Biochemist: The target is a lysozyme, with this sequence: MDITLFDVLKLEEGYREKVYRCSEGYPTIGIGTKIGPKDAPLSNYTFKVSQRVAKVMLDDEVVDIIGRLNGTPWYHSLDESRQLIIQSMCYQMGVDGVLKFRKMIDALSRGHWDEAASQALDSLWARQTPKRANRHAEVLRSGDLNAVYEGLLL

The starting design is a 70-residue minibinder: MVIDLSGLSDAEEAAALIAALDELLADPDVTLADLEEFRRRYLGRSPGNPEYMDKQDEFWEAYDAVKARQ

Folding the sequences together gives this model.
């Protein structure tokens, strides 16, 4: 698998060198890194981050995500493509947010891929970010990260 | 405002959202409720598109300005 989590998250989150407000009003920088409380004035954040620094910030969050997922047998039973999608979902909504997808997780633990994809899409997450959610769900269904993302990264 | 985004590619969706946002922000009578509806339904749909991310900044500038008038 050539495609990395960094590739997927940069595509899905974008990159900004300067602070901006995400759609929920949080000060955000780099590749989707929240750096302050909701509605904080952006003038508080005068620094810039290069893509290299943004990657390091992303990598640090992913280390924490993986550390939290280590206690979950269903995650460790997954192939690398599906693990990557779970990590991506955790980056977007937090580990606790993903752990609330109980029907999706049950389906994943049983290898019921079509059901897992359907349950992932039966969510507020899919209603708010439907194209991202559909891309992720298709990888959960097929296990084929490259088929879904390779053309979008070129 | 209700926008039909069904069947659009990522690029077509971003273009439609940009156009809808331009129209919304050009309305001198726009209310905070109008802006909150757009934020809830649409603002987060294409976060990786640079042109749309620039438009999101314009959205927040207008949001703050309308909020300050209340």
């Amino acid at each position: 698998m050539d495609i990395t989590l960094f590739d997927v998250l940069k595509l899905e989150e974008g990159y900004r060198e300067k602070v901006y407000r995400c759609s929920e009003g949080y000060p955000t920088i780099g590749i989707g890194t929240k750096i302050g409380p909701k509605d904080a004035p952006l003038s508080n954040y005068t620094f810039k981050v290069s893509q290299r620094v943004a990657k390091v910030m992303l990598d640090d969050e992913v280390v924490d995500i993986i550390g939290r997922l280590n206690g979950t047998p269903w995650y460790h039973s997954l192939d690398e493509s599906r693990q990557l999608i779970i990590q991506s979902m955790c980056y977007q909504m937090g580990v606790d947010g993903v752990l609330k997808f109980r029907k999706m997780i049950d389906a994943l633990s049983r290898g019921h891929w079509d059901e897992a994809a359907s349950q992932a899409l039966d969510s507020l997450w899919a209603r708010q970010t439907p194209k991202r959610a559909n891309r992720h769900a298709e990888v959960l269904r097929s296990g084929d990260l490259n088929a879904v993302y390779e053309g979008l990264l070129l | 405002m209700v926008i039909d985004l069904s069947g659009l590619s990522d690029a077509e969706e971003a273009a439609a959202l940009i156009a809808a946002l331009d129209e919304l922000l050009a309305d001198p009578d726009v209310t905070l409720a109008d802006l909150e509806e757009f934020r809830r339904r649409y603002l987060g749909r294409s976060p990786g598109n640079p042109e749309y991310m620039d438009k999101q900044d314009e959205f927040w500038e207008a949001y703050d300005a309308v909020k300050a008038r209340q």

Where do they meet?

Structural biologist: The site spans the target's Leu11 to Gly25, running from a helix into strands and loops, and a mostly helical patch from Arg127 to Arg135. Every structure and outcome here is computed by a model, with nothing measured in an assay.

Biochemist: With the starting design as the baseline, the first candidate swaps tryptophan 60 to glutamate, in the binder's third helix.

Structural biologist: Trp60 lies against the target's Arg21, Ser23 and Gly25 and hydrogen-bonds to the backbone of Arg21 and Cys22. The swap is predicted to be very damaging. No reliable complex emerges, probably because glutamate supplies neither the broad ring nor its hydrogen-bond donor.

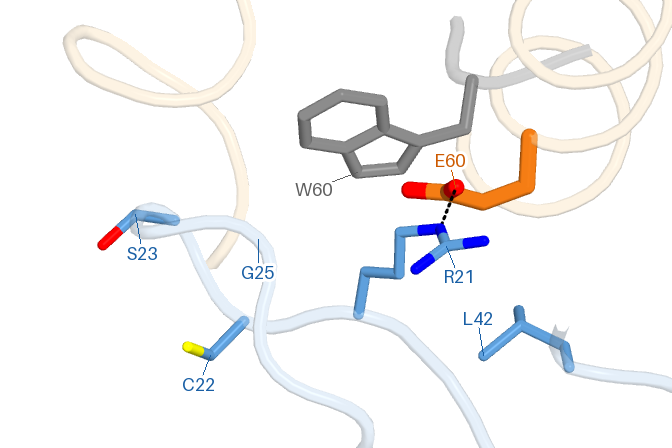
Tryptophan 60 (gray) to glutamate (orange), with the target's Arg21, Cys22, Ser23 and Gly25 in blue. Here and below, any dashes link polar atoms that lie close in one sampled model; some don't hold up in repeat predictions, and the text doesn't count them.

Biochemist: What about glutamate 13 to glutamine in the first helix, with aspartate 54 to alanine in the third?

Structural biologist: The binder's Glu13 forms a salt bridge with the target's Lys131, while Asp54 only grazes target Arg16. Computed binding goes down. Gln13 still leans on Lys131, Ala54 has no lasting contact, and binder Arg45 gains a hydrogen bond to target Arg127's backbone. The lost charge pair may matter, but the swaps can't be separated.

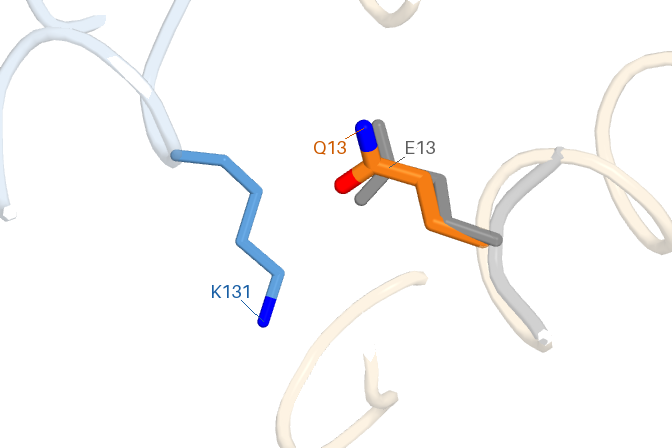
Glutamate 13 to glutamine, with the target's Lys131.

Biochemist: And arginine 39 to asparagine, in the second helix?

Structural biologist: Arg39 rests against the target's Ser23, hydrogen-bonds to its backbone and pairs with target Glu24. This candidate is predicted to bind more weakly. Asn39 keeps only the hydrogen bond, though binder Asp54 gains a salt bridge to target Arg16. Asparagine may be a little short here.

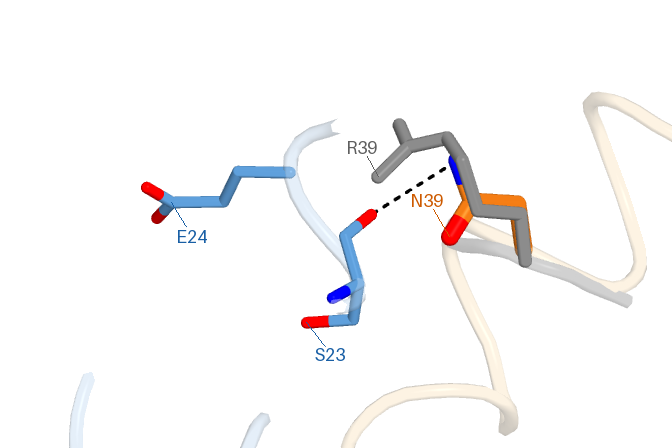
Arginine 39 to asparagine, with the target's Ser23 and Glu24.

Biochemist: Suppose we swap arginine 39 to tyrosine and, in the third helix, aspartate 64 to glutamate.

Structural biologist: Arg39 holds the target's Ser23 and Glu24, and Asp64 pairs with its Arg21. Computed binding falls sharply, and the model can't place the binder with certainty. A bulky ring or a longer acid could be responsible.

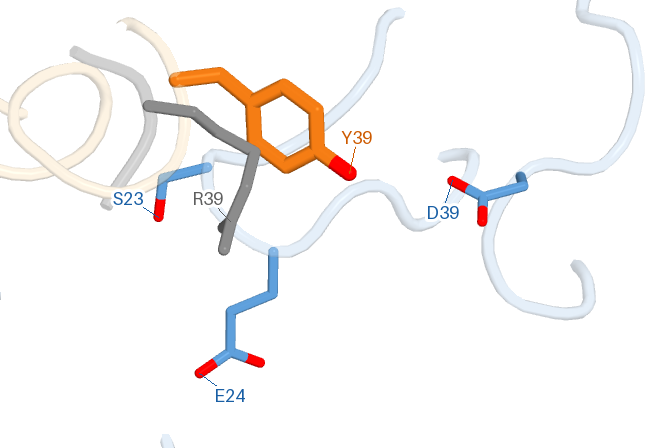
Arginine 39 to tyrosine, with the target's Ser23, Glu24 and Asp39.

Biochemist: How about aspartate 10 to methionine, in the first helix, with arginine 39 to glutamate?

Structural biologist: Asp10 forms a salt bridge with the target's Arg135, as Arg39 does with its Glu24. The pair is predicted to diminish binding greatly, leaving no trustworthy complex. Methionine can't pair with a charge, and Glu39 might repel Glu24, but their shares are unknown.

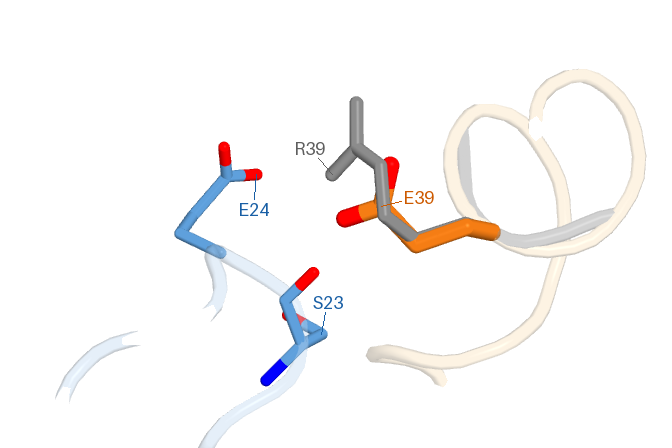
Arginine 39 to glutamate, laid onto the earlier design's pose, with the target's Ser23 and Glu24.

Biochemist: What does arginine 45 to aspartate do, in the second helix?

Structural biologist: Arg45 sits against the target's Pro130. The candidate is predicted to bind worse. Yet Asp45 touches target Thr129 and Pro130 and hydrogen-bonds to Lys131's backbone, while binder Gln56 gains a hydrogen bond to target Arg21's backbone. The contacts don't explain the decline.

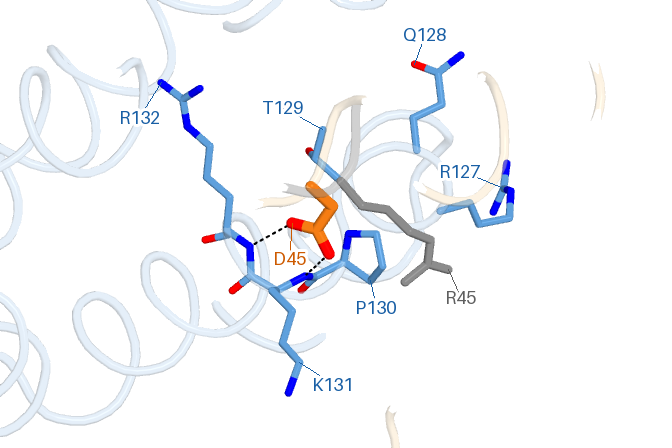
Arginine 45 to aspartate, with the target's Arg127 through Arg132.

Biochemist: Next comes glycine 44 to tyrosine, in the second helix, with tryptophan 60 to glutamine.

Structural biologist: Gly44 just brushes the target's Ser23, Gln128 and Thr129, and Trp60 covers its Arg21 to Gly25 stretch. Together the swaps are predicted to be severely damaging, with no dependable binding arrangement. Crowding by tyrosine and loss of the tryptophan ring are both plausible causes.

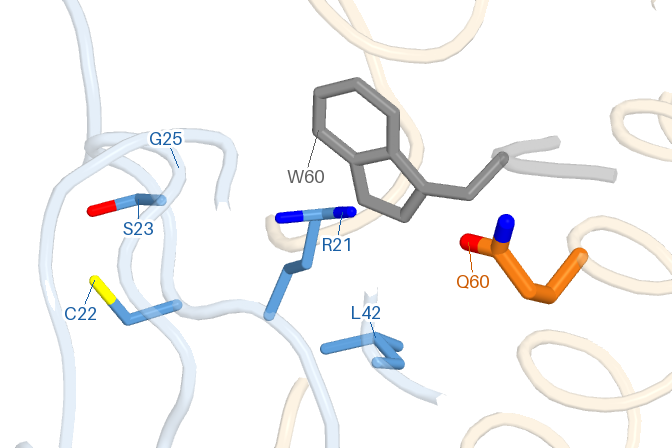
Tryptophan 60 to glutamine, with the target's Arg21, Cys22, Ser23 and Gly25.

Biochemist: And serine 6 to aspartate, in the opening loop, with arginine 39 to histidine?

Structural biologist: Ser6 has no lasting target contact, whereas Arg39 engages the target's Ser23 and Glu24. Computed binding drops. Asp6 also stays clear of the target. His39 keeps just the Ser23 backbone hydrogen bond, and binder Asp54 pairs with target Arg16. The resemblance to asparagine points toward position 39, without isolating it.

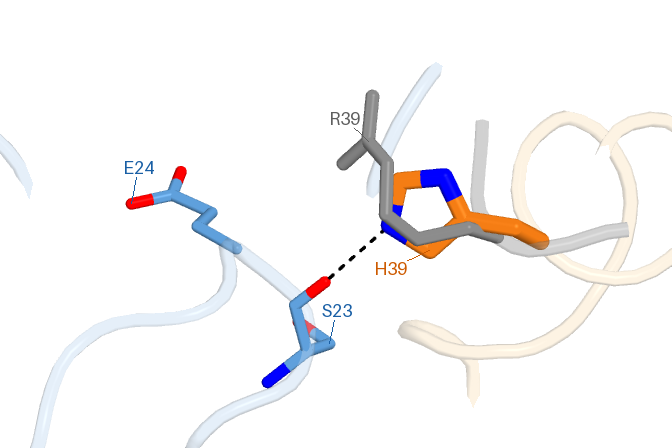
Arginine 39 to histidine, with the target's Ser23 and Glu24.

Biochemist: What if we swap aspartate 10 to lysine?

Structural biologist: Asp10 is the partner of the target's Arg135. Reversing its charge is predicted to diminish binding. Lys10 only skims target Leu11, and the binder's Glu13 loses its salt bridge to target Lys131. A positive side chain probably suits this positive patch poorly.

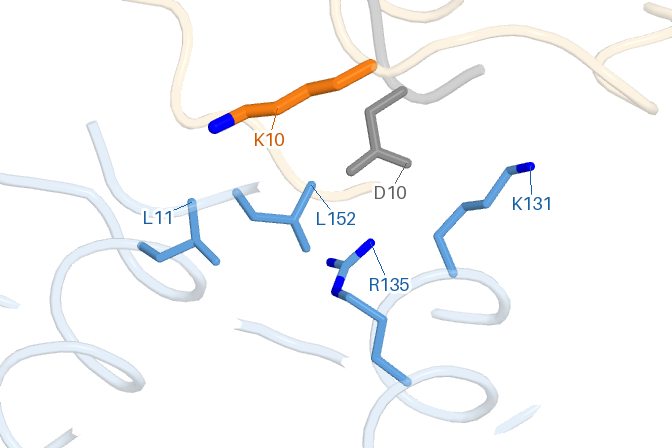
Aspartate 10 to lysine, with the target's Leu11, Lys131 and Arg135.

Biochemist: Now take tryptophan 60 to glutamine by itself.

Structural biologist: Trp60 provides that ring contact and hydrogen bonding around the target's Arg21 and Cys22. The candidate is predicted to bind far more weakly, and its position is uncertain. So this swap does great harm even without Tyr44. Glutamine can donate hydrogen bonds, which suggests the ring's size and shape matter.

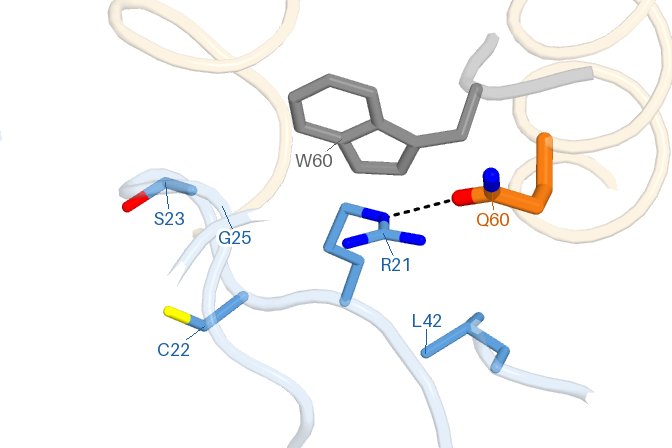
Tryptophan 60 to glutamine, with the target's Arg21, Cys22, Ser23 and Gly25.

Biochemist: What about arginine 39 to glutamine?

Structural biologist: Again we start from Arg39's contacts with the target's Ser23 and Glu24. This candidate is predicted to bind more tightly and becomes the baseline. Gln39 keeps the Ser23 backbone hydrogen bond, and binder Asp54 pairs with target Arg16, as with asparagine and histidine. In addition, binder Gln56 meets target Cys22 and hydrogen-bonds to Arg21's backbone. Glutamine's length and flexibility may seat the helices better, and the Glu24 salt bridge appears dispensable.

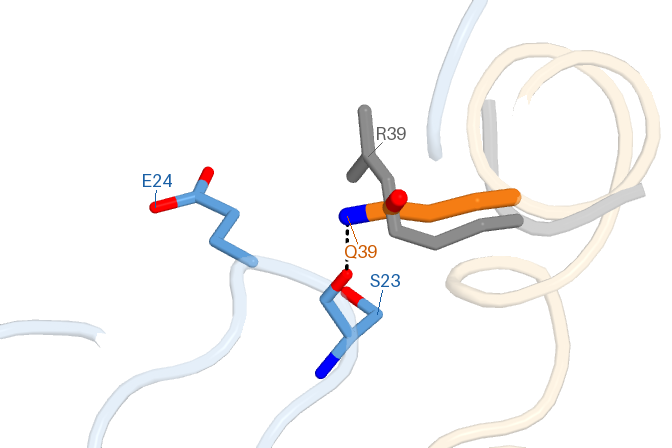
Arginine 39 to glutamine, with the target's Ser23 and Glu24.

Biochemist: On that baseline, consider leucine 43 to histidine in the second helix and methionine 53 to tryptophan in the third.

Structural biologist: Leu43 nestles against the target's Ser23, and Met53 against its Arg16 and Tyr20. Computed binding goes down steeply, with no convincing complex. Rigid rings may fit badly where more pliable chains sit, though either swap could dominate.

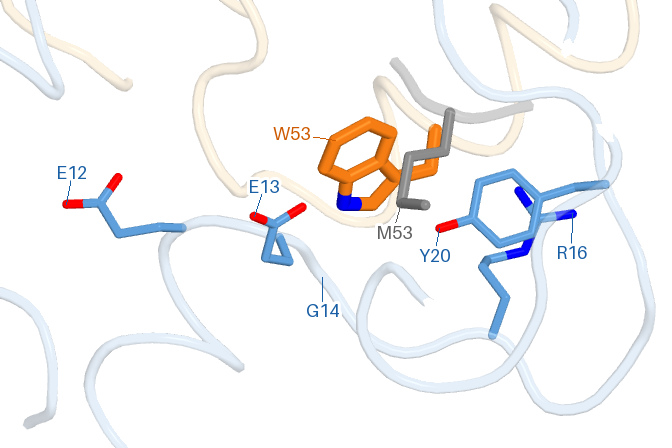
Methionine 53 to tryptophan, with the target's Glu12, Glu13, Gly14, Arg16 and Tyr20.

Biochemist: And proline 47 to glutamine, in the loop after the second helix, with tyrosine 63 to arginine in the third helix?

Structural biologist: Pro47 lightly touches the target's Glu12, Glu13 and Gly14, and Tyr63 has no stable target contact. The pair is predicted to boost binding, so both swaps join the baseline. Gln47 lies against target Glu13 and hydrogen-bonds to its backbone. Arg63 pairs with target Asp39, despite the like charge of target Arg21 nearby. Either gain might offset the losses: binder Asp10 and Glu13 give up salt bridges to target Lys131, and binder Gln56 loses its hydrogen bond.

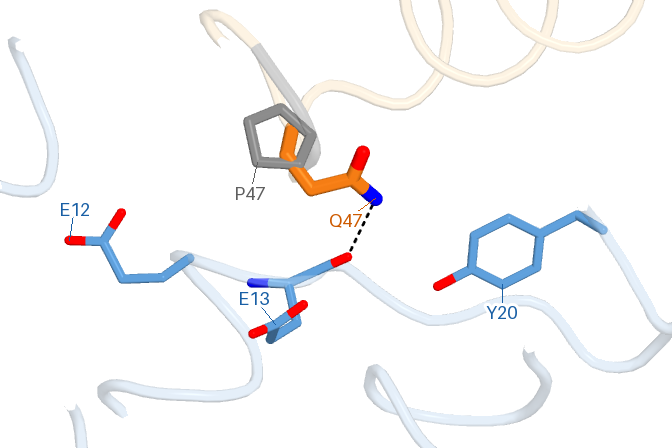
Proline 47 to glutamine, with the target's Glu12, Glu13 and Tyr20.

Biochemist: What happens with glutamine 47 to glutamate?

Structural biologist: Gln47 hydrogen-bonds to the backbone of the target's Glu13. The candidate is predicted to bind worse. Glu47 hydrogen-bonds to target Ser23 instead, and the loss comes even though both salt bridges to target Lys131 return. The target's Glu12 and Glu13 probably favor a neutral donor over another acid.

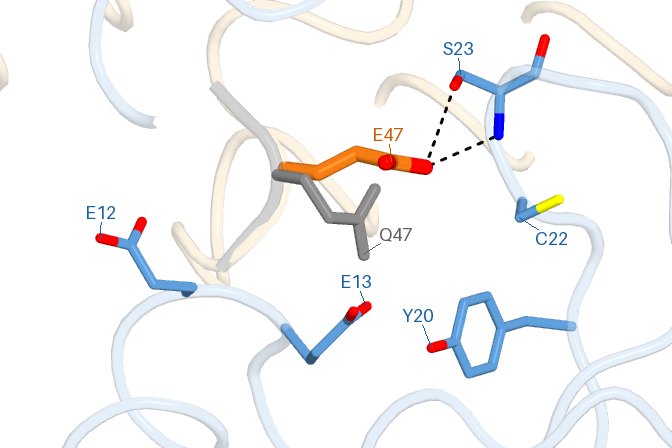
Glutamine 47 to glutamate, with the target's Glu12, Glu13 and Ser23.

Biochemist: And aspartate 57 to serine, in the third helix?

Structural biologist: Asp57 forms a salt bridge with the target's Arg16. The swap is predicted to be damaging. Ser57 makes no lasting contact, and binder Met53 loses a backbone hydrogen bond to Arg16, although binder Asp10 regains target Lys131. The acid likely holds Arg16 in place for its neighbors.

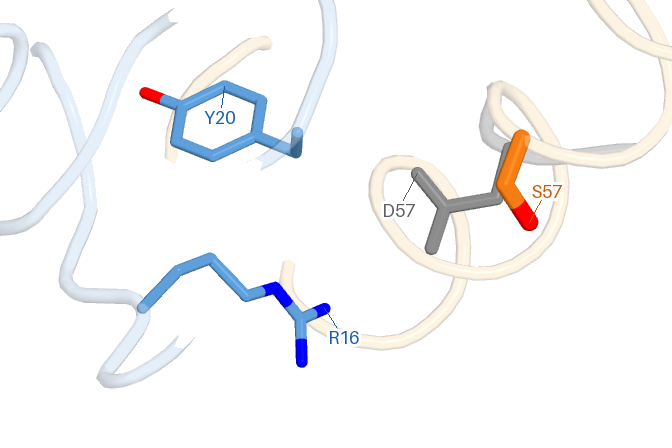
Aspartate 57 to serine, with the target's Arg16 and Tyr20.

Biochemist: How does aspartate 10 to histidine fare?

Structural biologist: In the baseline, Asp10 still pairs with the target's Arg135. Computed binding goes down. His10 makes only glancing contact with target Lys131 and Arg135. Taken with the lysine result, this suggests the position needs a negative charge.

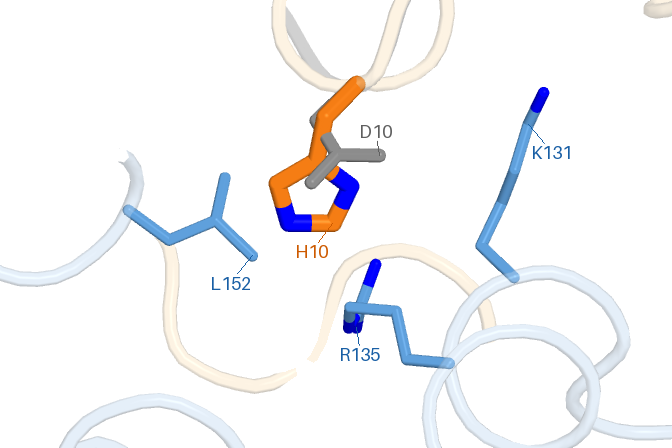
Aspartate 10 to histidine, with the target's Lys131 and Arg135.

Biochemist: What about glutamine 56 to methionine, in the third helix?

Structural biologist: Gln56 now hardly reaches the target's Cys22 and Ser23. The swap is predicted to be advantageous and enters the baseline. Met56 settles against both, plausibly because a flexible nonpolar chain fills that space better. The binder's Glu13 also regains target Lys131, while binder Gln47 lies less closely against the target's Glu13 but gains a hydrogen bond to it.

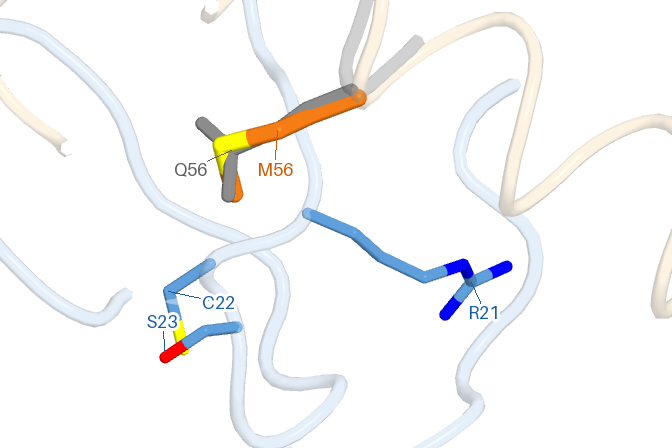
Glutamine 56 to methionine, with the target's Arg21, Cys22 and Ser23.

Biochemist: And methionine 53 to tyrosine with methionine 56 to leucine?

Structural biologist: Met53 lies against the target's Arg16 and Tyr20, with a backbone hydrogen bond to Arg16, and Met56 covers its Cys22 and Ser23. This candidate is predicted to bind much more weakly. Tyr53 touches target Tyr15, Arg16 and Tyr20, and its hydrogen bonding moves to the backbone of target Glu13 and Tyr15. Leu56 trades Cys22 for Tyr20. Unbranched, flexible chains may fit better, but neither swap is isolated.

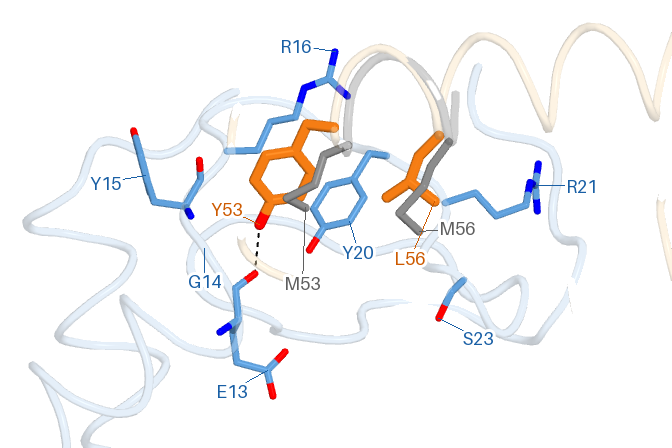
Methionine 53 to tyrosine and methionine 56 to leucine, with the target's Glu13, Tyr15, Arg16, Tyr20 and Ser23.

Biochemist: Which design comes out best overall?

Structural biologist: The one carrying glutamine at 39 and 47, methionine at 56 and arginine at 63. It is predicted to bind far better than the start, with a confidently modelled interface. Its sequence is: MVIDLSGLSDAEEAAALIAALDELLADPDVTLADLEEFQRRYLGRSQGNPEYMDKMDEFWEARDAVKARQ

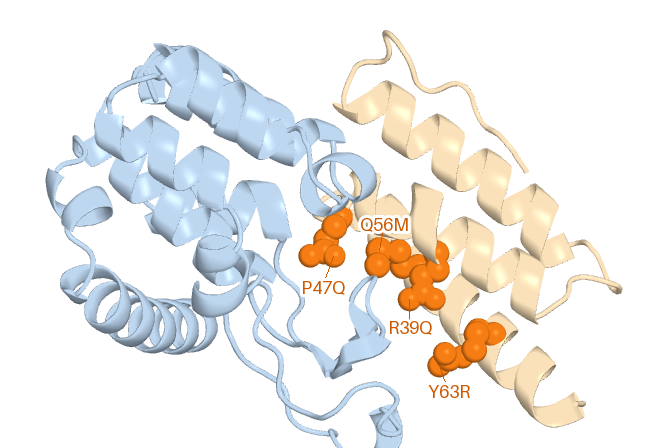
The whole final complex, with the target pale blue, the binder pale orange and side chains that differ from the start as orange spheres.

Biochemist: So what does this target want from a binder?

Structural biologist: The predictions favor tryptophan at binder position 60, over the target's Arg21 to Gly25 stretch, with Met56 beside it against Cys22 and Ser23. They favor acids facing the target's positive residues: binder Asp10 toward Arg135 and Lys131, and binder Asp57 toward Arg16. Glutamine does best among the residues tried at binder position 39, hydrogen-bonding to the target's Ser23 backbone, and beats glutamate at 47, beside the target's acids. The binder's Glu13, Leu43, Met53, Asp54 and Arg63 also contact the target, but they change only in paired swaps, so their individual worth is less certain.

The predictions argue against glutamate or glutamine at binder position 60, removing the acids at 10 or 57, and adding acids at 45 or 47. Large rings at 53 also look risky, though they appear only alongside other swaps.